The binder covers a patch of beta strands and neighbouring loops on a bacterial SET domain-containing protein. This surface offers histidine rings and aliphatic side chains to pack against, along with several charged residues.

Target sequence: MNQGAALYIHPGVKVRPCAWGYGVFTDAFIKAGDLIEECHYVKLPRAHSQNPQLQDYVFQLQWAANEAPREGEWVALVLGYGMIYNHAREPNTAYHREVARDLFCYHALRDIHPGEQLCISYGEDWWMSREQGVPA

Starting design, a 74-residue minibinder: GDAEQRAFQRKARGTLRAILADPRYTDPELRRRVRELAALLSREGLDEATQRAGRVEYYEIIHESNGPVGDYED

Co-folded model of the target and the binder:
């Protein structure tokens, strides 16, 4: 761990242009299970995220919101490269919220070779349409 | 190290048990995967290849189960 609380990003990971904009790629081998990136996020009230331009970028915050009211729920705008990862039907990357550190963390699901794009699953459901915060 | 792996296994089992306890997770195949992984992560002395496979399966499960059950780490 770096002194001074710097967040982790795997040293080979880069943002590059691709067919429909930008994506996250690696110049280095990443082994299955390895940490890829730790991201801060900014909270946004769900009501403010109904803008169509934001709907593809927001993440759910309350995956186990046992005591949080459904009304007034928050969503996240994930920083770092967190909103840049594209989706794939067979993703090689997964993310989750690290509650104790208030971060979103990205991990490799399989070995990822130099030159490959790091892709997550947006799922079939829309971020804003699921009551329990299922990310899309 | 071994301490880091034990801490991961403890945290992961907590999350997996929360999934099993939540009636909204009804897919029998997902529930079987969760039970099997929880059993695997209850064992000590897993070799490195098994540790990594367990981490991969865990991260895939928490991604697929991204509903009302969150990260139970303290």
């Amino acid at each position: 761990m770096n002194q001074g609380a710097a967040l982790y990003i795997h040293p080979g990971v880069k943002v590059r242009p691709c067919a429909w904009g930008y994506g996250v790629f690696t110049d280095a081998f990443i082994k299955a299970g390895d940490l890829i990136e730790e991201c801060h996020y900014v909270k946004l009230p769900r009501a403010h995220s109904q803008n169509p331009q934001l709907q593809d970028y927001v993440f759910q915050l309350q995956w186990a919101a046992n005591e949080a009211p459904r009304e007034g729920e928050w969503v996240a705008l994930v920083l770092g490269y967190g909103m840049i990862y594209n989706h794939a039907r067979e993703p090689n990357t997964a993310y989750h919220r690290e509650v104790a550190r208030d971060l979103f963390c990205y991990h490799a699901l399989r070995d990822i070779h130099p030159g490959e794009q790091l892709c997550i699953s947006y799922g079939e459901d829309w971020w804003m349409s699921r009551e329990q915060g299922v990310p899309a | 190290g071994d301490a880091e792996q034990r801490a991961f296994q403890r945290k992961a089992r907590g999350t997996l048990r929360a999934i099993l306890a939540d009636p909204r997770y009804t897919d029998p195949e997902l529930r079987r995967r969760v039970r099997e992984l929880a059993a695997l992560l209850s064992r000590e002395g897993l070799d490195e290849a098994t540790q990594r496979a367990g981490r991969v399966e865990y991260y895939e499960i928490i991604h697929e189960s991204n509903g009302p059950v969150g990260d139970y780490e303290d």

None of these binders has been made or assayed, so every structure and binding effect is a prediction.

At the start, the binder's third helix lies against the target's K31–D34 loop and its strand residues A94, H96 and H107. From the first helix, binder K11 forms a salt bridge with target E98. Each mutant is built on and compared with the reference, meaning the best design so far.

## Y59F

Binder Y59, in the third helix, rests against target H96 and H107 and hydrogen-bonds to the latter. What does Y59F do to binding?

Predicted binding weakens, and the mutant cannot be placed reliably on the target. Phenylalanine lacks only the hydroxyl, so that group probably helps seat the ring.

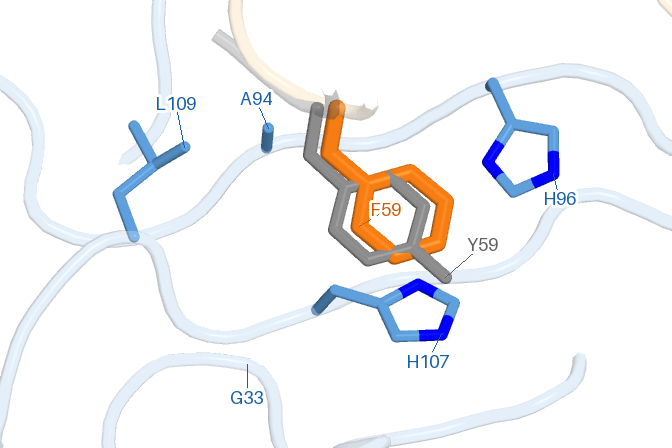
Y59F, with the old side chain gray, the new one orange, and target residues including H96 and H107 blue. Here and below, any dashes link polar atoms that lie close in one sampled model; only those that persist from model to model count as bonds in the text.

## P68L+V69L

P68 and V69, in the binder's tail loop, have no lasting contact with the target. Is P68L+V69L a weaker or stronger partner?

Neither, by prediction. L69 reaches target W63 and the binder shifts, but the added hydrophobic contact brings no evident benefit.

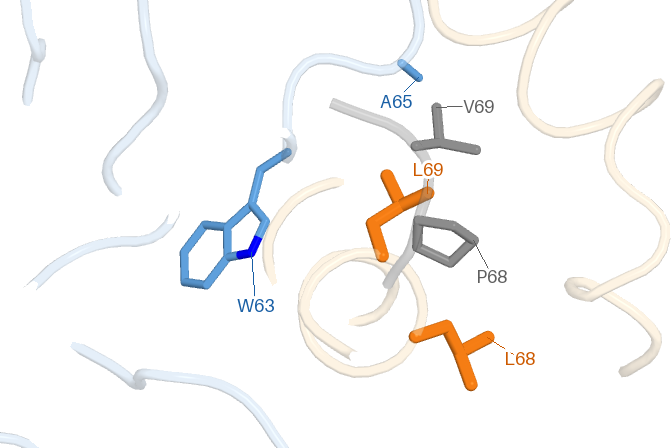
P68L+V69L near target W63 and A65, with the old binder overlaid on the new pose.

## V56E+N66T

Binder V56, in the third helix, sits against target A32 and L109, while N66 in the tail grazes target Y95. Does V56E+N66T make the association less stable?

Yes, it is predicted to, and no dependable pose emerges. Putting a charge against two nonpolar side chains is a plausible cause, though the two swaps cannot be separated.

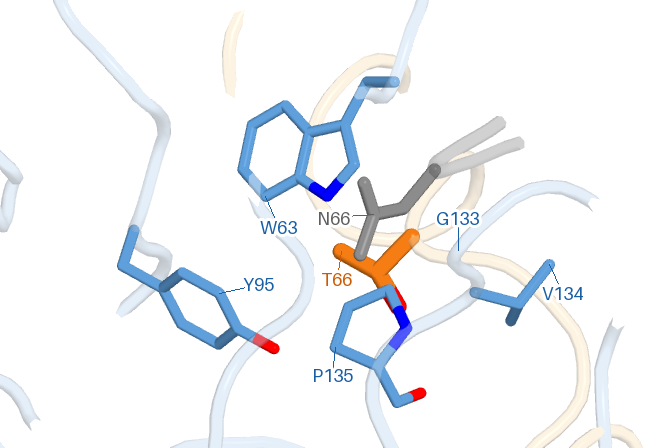
N66T near target W63 and Y95, with the mutant overlaid on the earlier pose.

## D74F

D74 ends the binder's tail and makes no steady target contact. Is binding tighter, looser or the same with D74F?

About the same, as modelled. The pose moves, but the phenylalanine finds no lasting partner either.

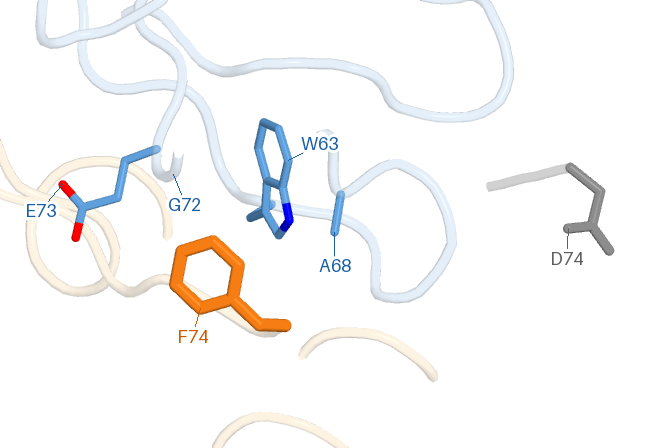
D74F near target W63, A68 and E73, with the old binder overlaid on the new pose.

## R52Q

Binder R52, in the third helix, forms a salt bridge with target D34, hydrogen-bonds to the A32 backbone and leans on the similarly charged K31. Is R52Q a neutral change?

Yes, it is predicted to be neutral. Q52 lies against target K31 and A32. In the shifted pose, binder H63 leaves target S121 and hydrogen-bonds to the Y95 backbone. Relief from repulsion by K31 may offset the lost salt bridge.

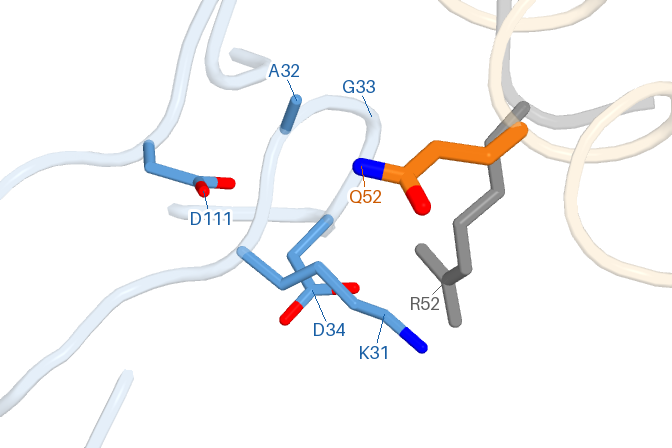
R52Q beside target K31, A32 and D34.

## E60R

Binder E60, in the third helix, only brushes target L109. What consequence does E60R have for binding?

Predicted binding becomes stronger, and this mutant replaces the starting design as the reference. The binder shifts and R60 settles against L109. Arginine's longer hydrocarbon stem probably suits a leucine neighbour better than glutamate does.

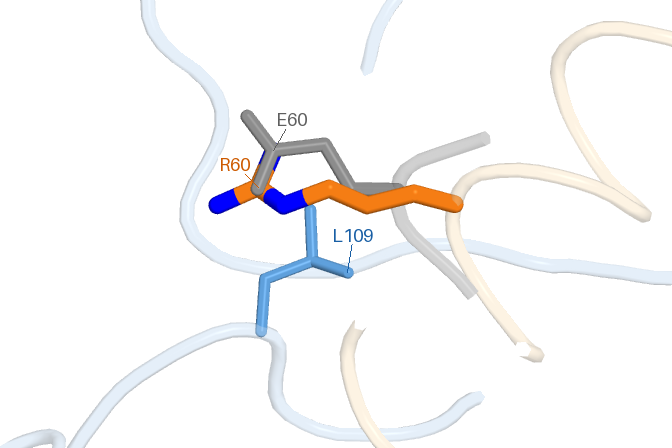
E60R beside target L109.

## E64W

Binder E64, late in the third helix, makes glancing contact with target W126. Is the E64W mutant a weaker or stronger partner?

Apparently neither, in the prediction. The pose shifts and W64 meets target W126 and W127. The contacts do not explain why this aromatic packing earns nothing.

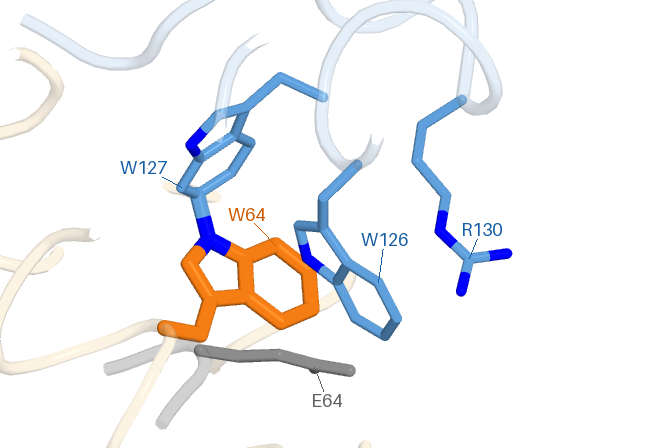
E64W with target W126, W127 and R130.

## R52M

Binder R52 still touches target K31 and bonds with D34 and the A32 backbone. Does R52M destabilize the association?

Yes, the modelled association is less stable. The binder moves, leaving M52 only skimming A32. Glutamine was tolerated here, so the loss of charge alone is an unlikely cause. This polar site may simply suit methionine poorly.

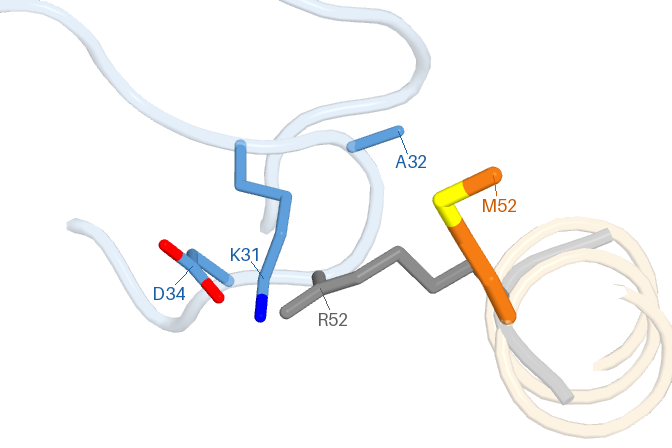
R52M near target K31, A32 and D34.

## D2E

Binder D2, early in the first helix, has no consistent target contact. What is the verdict on D2E: tighter, looser or the same?

Computed binding is about the same. E2 also stays off the target, as might be expected. A shifted pose brings binder R52 against target A32 and lets binder R60 hydrogen-bond to the target's L109 backbone, without a net gain.

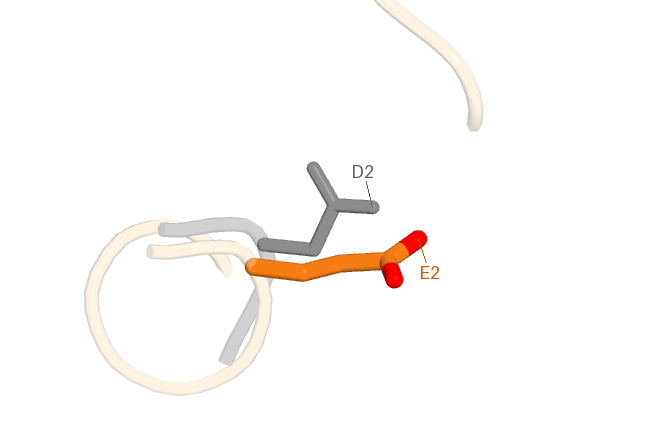
D2E, with no target residue close enough to draw.

## H63F+G67F

Binder H63, in the third helix, contacts target A94 and Y95 and hydrogen-bonds to the S121 backbone. G67, in the tail, grazes target Q62. Is H63F+G67F neutral for binding?

No, it is predicted to be beneficial, and both swaps join E60R in the reference. F63 nestles against target A94, Y95 and S121, while F67 only brushes W63 and R97. In the new pose, binder Y59 reaches target G33, and binder V69 lies on target H96 and pairs backbone to backbone with R97. The contacts suggest a larger role for F63, but neither swap is tested alone.

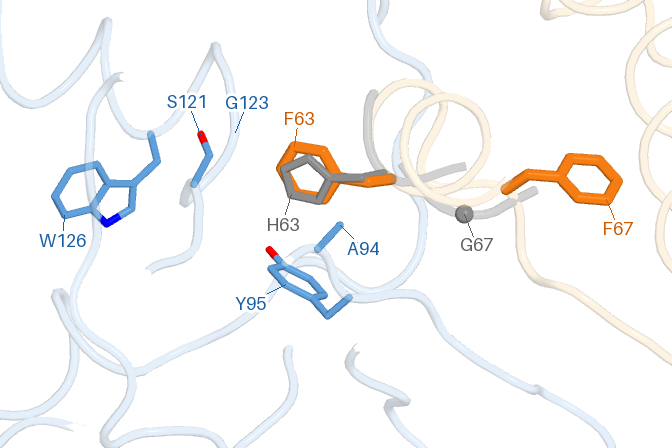
H63F+G67F, with target A94, Y95, S121 and G123.

## R52D

In this reference, binder R52 rests on target K31 and A32, close to the lysine's positive charge. How does R52D affect binding?

Predicted binding becomes far weaker. D52 does form a salt bridge with K31, and binder R24, Y25 and N66 gain contacts with target Q62, so the contacts alone do not explain the drop. One possibility is that the short acid covers the loop poorly and is repelled by target D34.

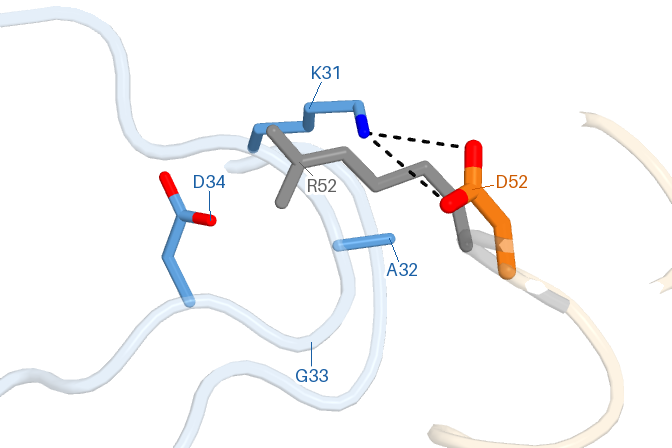
R52D beside the target loop from K31 to D34.

## I62L

Binder I62, in the third helix, lies against target H96. Does I62L make a weaker or stronger partner?

Stronger, by prediction, so I62L enters the reference. L62 keeps the H96 contact, and the gains appear in the tail: binder N66 hydrogen-bonds to target R97 through both backbone and side chain, and binder P68 meets target V99. Leucine's different branching and greater preference for helices may help the tail settle.

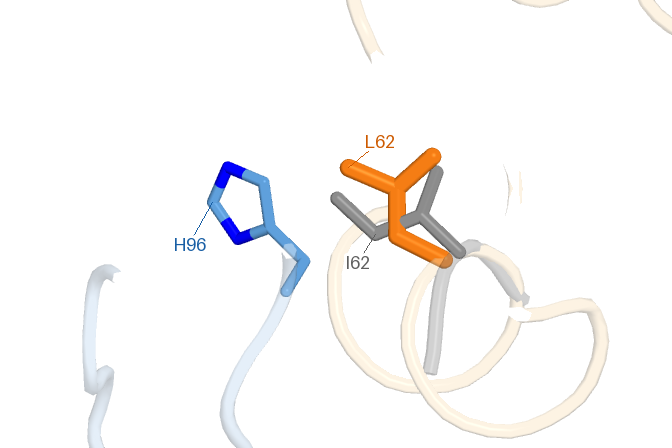
I62L beside target H96.

## R60D

Binder R60 leans on target L109. Does R60D make the association less stable?

Yes, computed stability falls. D60 scarcely reaches L109. Binder R24 gains contacts with target Q62 and W63, but binder Y25 leaves target A64 and binder N66 loses its bonds to target R97. As with the original glutamate, an acid shorter than arginine seems a poor match for the leucine.

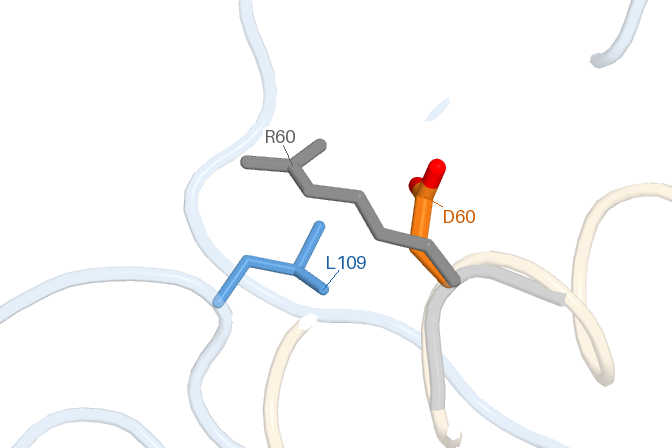
R60D beside target L109.

## P68W

Binder P68 now rests on target V99. Does P68W give tighter, looser or unchanged binding?

Looser, as modelled. W68 spreads over target L61, Q62, R97 and V99, but binder N66 loses its backbone bond to R97 and binder Y25 leaves target A64. The bulky ring may displace a tail that proline holds in shape.

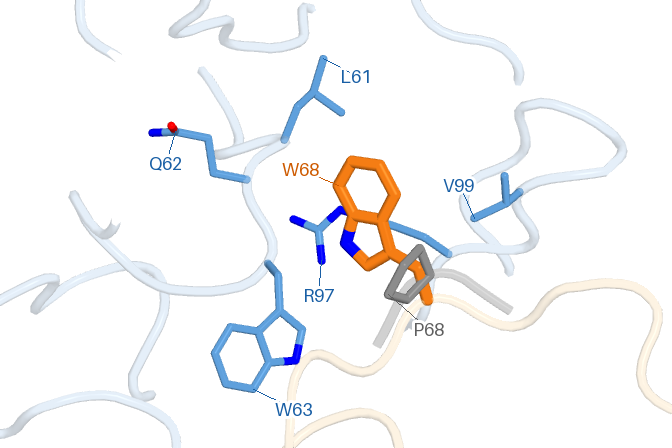
P68W among target L61, Q62, R97 and V99.

## R52D+L62F

Binder R52 engages target K31, A32 and D34, and binder L62 touches target H96. Is R52D+L62F a neutral change?

No, it is predicted to be very detrimental, with no trustworthy pose. R52D alone caused a large drop on an earlier reference and could account for this one, so the effect of L62F is unknown.

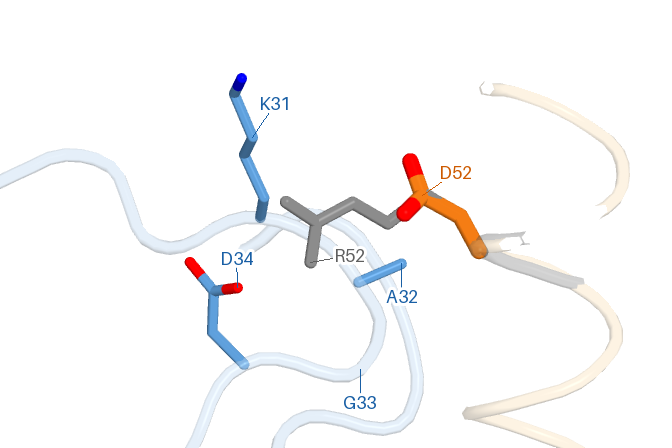
R52D near target K31, A32 and D34, with the mutant overlaid on the earlier pose.

## P68M

The binder's P68 ring contacts target V99. What happens to binding with P68M?

It is predicted to become far weaker. M68 touches target R97 and V99, but the pose shifts, binder N66 loses both bonds to R97 and binder Y25 parts from target A64. Losing proline's rigidity may again unsettle the tail, although it is unclear why methionine costs so much.

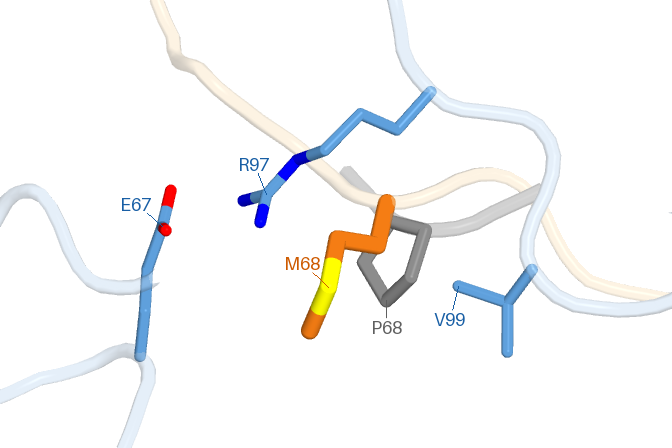
P68M with target E67, R97 and V99.

## P68Q

Binder P68 offers target V99 a small nonpolar surface. Is the P68Q mutant a weaker or stronger partner?

Weaker, the prediction suggests. Q68 contacts target W63, R97 and V99 and hydrogen-bonds to R97 and the Q62 backbone, yet binder N66 loses both its bonds to R97. New contacts at position 68 apparently cannot replace the tail shape that proline supports.

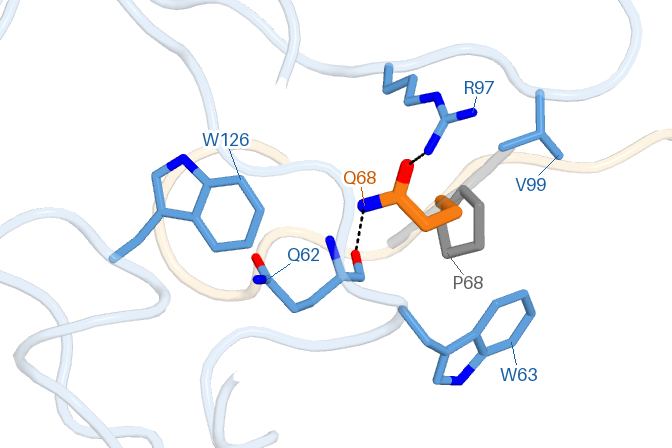
P68Q among target Q62, W63, R97 and V99.

## F67R

Binder F67, in the tail, lightly touches target R97. Does F67R destabilize the association?

Yes, it is expected to. R67 lies against target W63 and binder P68 gains contact with target R97, but binder N66 loses its side-chain bond to that arginine. A second positive charge close to R97 may disturb the arrangement.

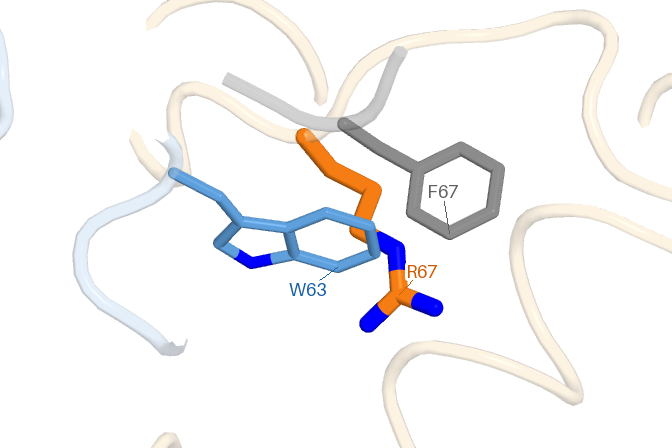
F67R beside target W63.

## P68D+D71L

In the binder's tail, P68 sits on target V99 and D71 grazes target A100. What is the verdict on P68D+D71L: tighter, looser or the same?

Far looser, by prediction, and no reliable pose is found. The single swaps at position 68 make the loss of proline a likely contributor, but D71L may also play a part.

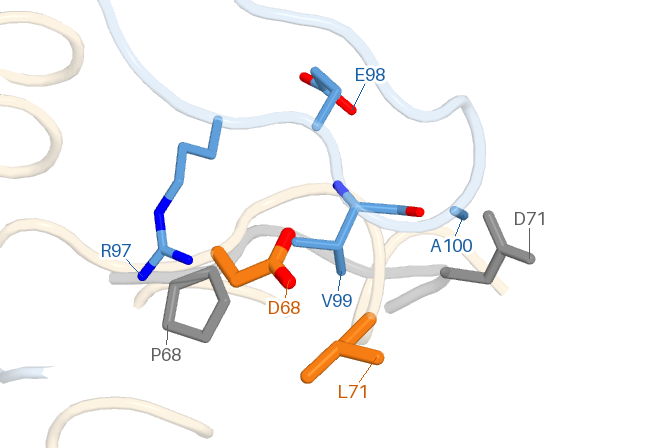
P68D+D71L near target R97 to A100, with the mutant overlaid on the earlier pose.

## What the target favors

The best design carries E60R+I62L+H63F+G67F. It is predicted to bind far better than the starting design, and its interface is modelled with confidence.

Final sequence: GDAEQRAFQRKARGTLRAILADPRYTDPELRRRVRELAALLSREGLDEATQRAGRVEYYRILFESNFPVGDYED

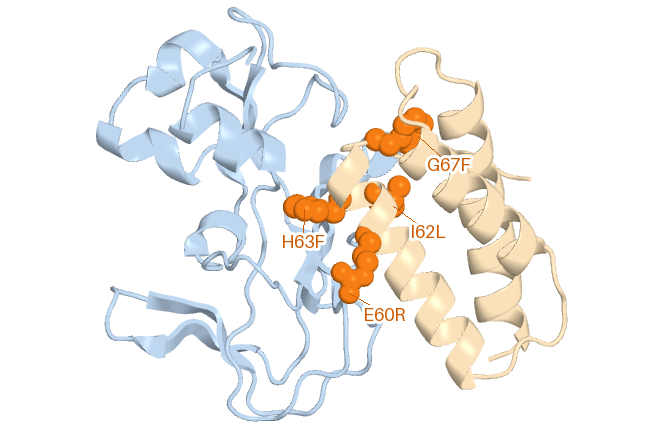
The final complex, with the target pale blue, the binder pale orange and the side chains that differ from the start as orange spheres.

The predictions favor a third helix that presents a largely nonpolar face. Binder V56 and the long stem of R60 cover target L109, and leucine does better than isoleucine at position 62, against target H96. Binder F63, introduced together with F67, covers target A94, Y95, S121 and G123. At position 59, tyrosine is preferred to phenylalanine, although its hydrogen bond to target H107 is absent from the final model.

Charged contacts flank this face: binder K11 pairs with target E98, binder E48 with target K31, and binder R52 with target D34. Position 52 appears to want a long polar side chain, either arginine or, on the starting design at least, glutamine.

In the tail, the predictions favor keeping P68 against target V99, with binder N66 hydrogen-bonded to target W63 and R97, and the backbone of binder V69 paired with target R97 and V99. The proline could be replaced in an early double mutant, when it had no steady contact, but every replacement tried after it engages the target does worse.

They argue against acids at binder positions 52 and 60, and possibly 56, as well as methionine at 52 and arginine at 67. Extra aromatic bulk at 64 or 74 brings no predicted gain, and added contacts do not appear to pay when they cost the tail its hydrogen bonds to target R97.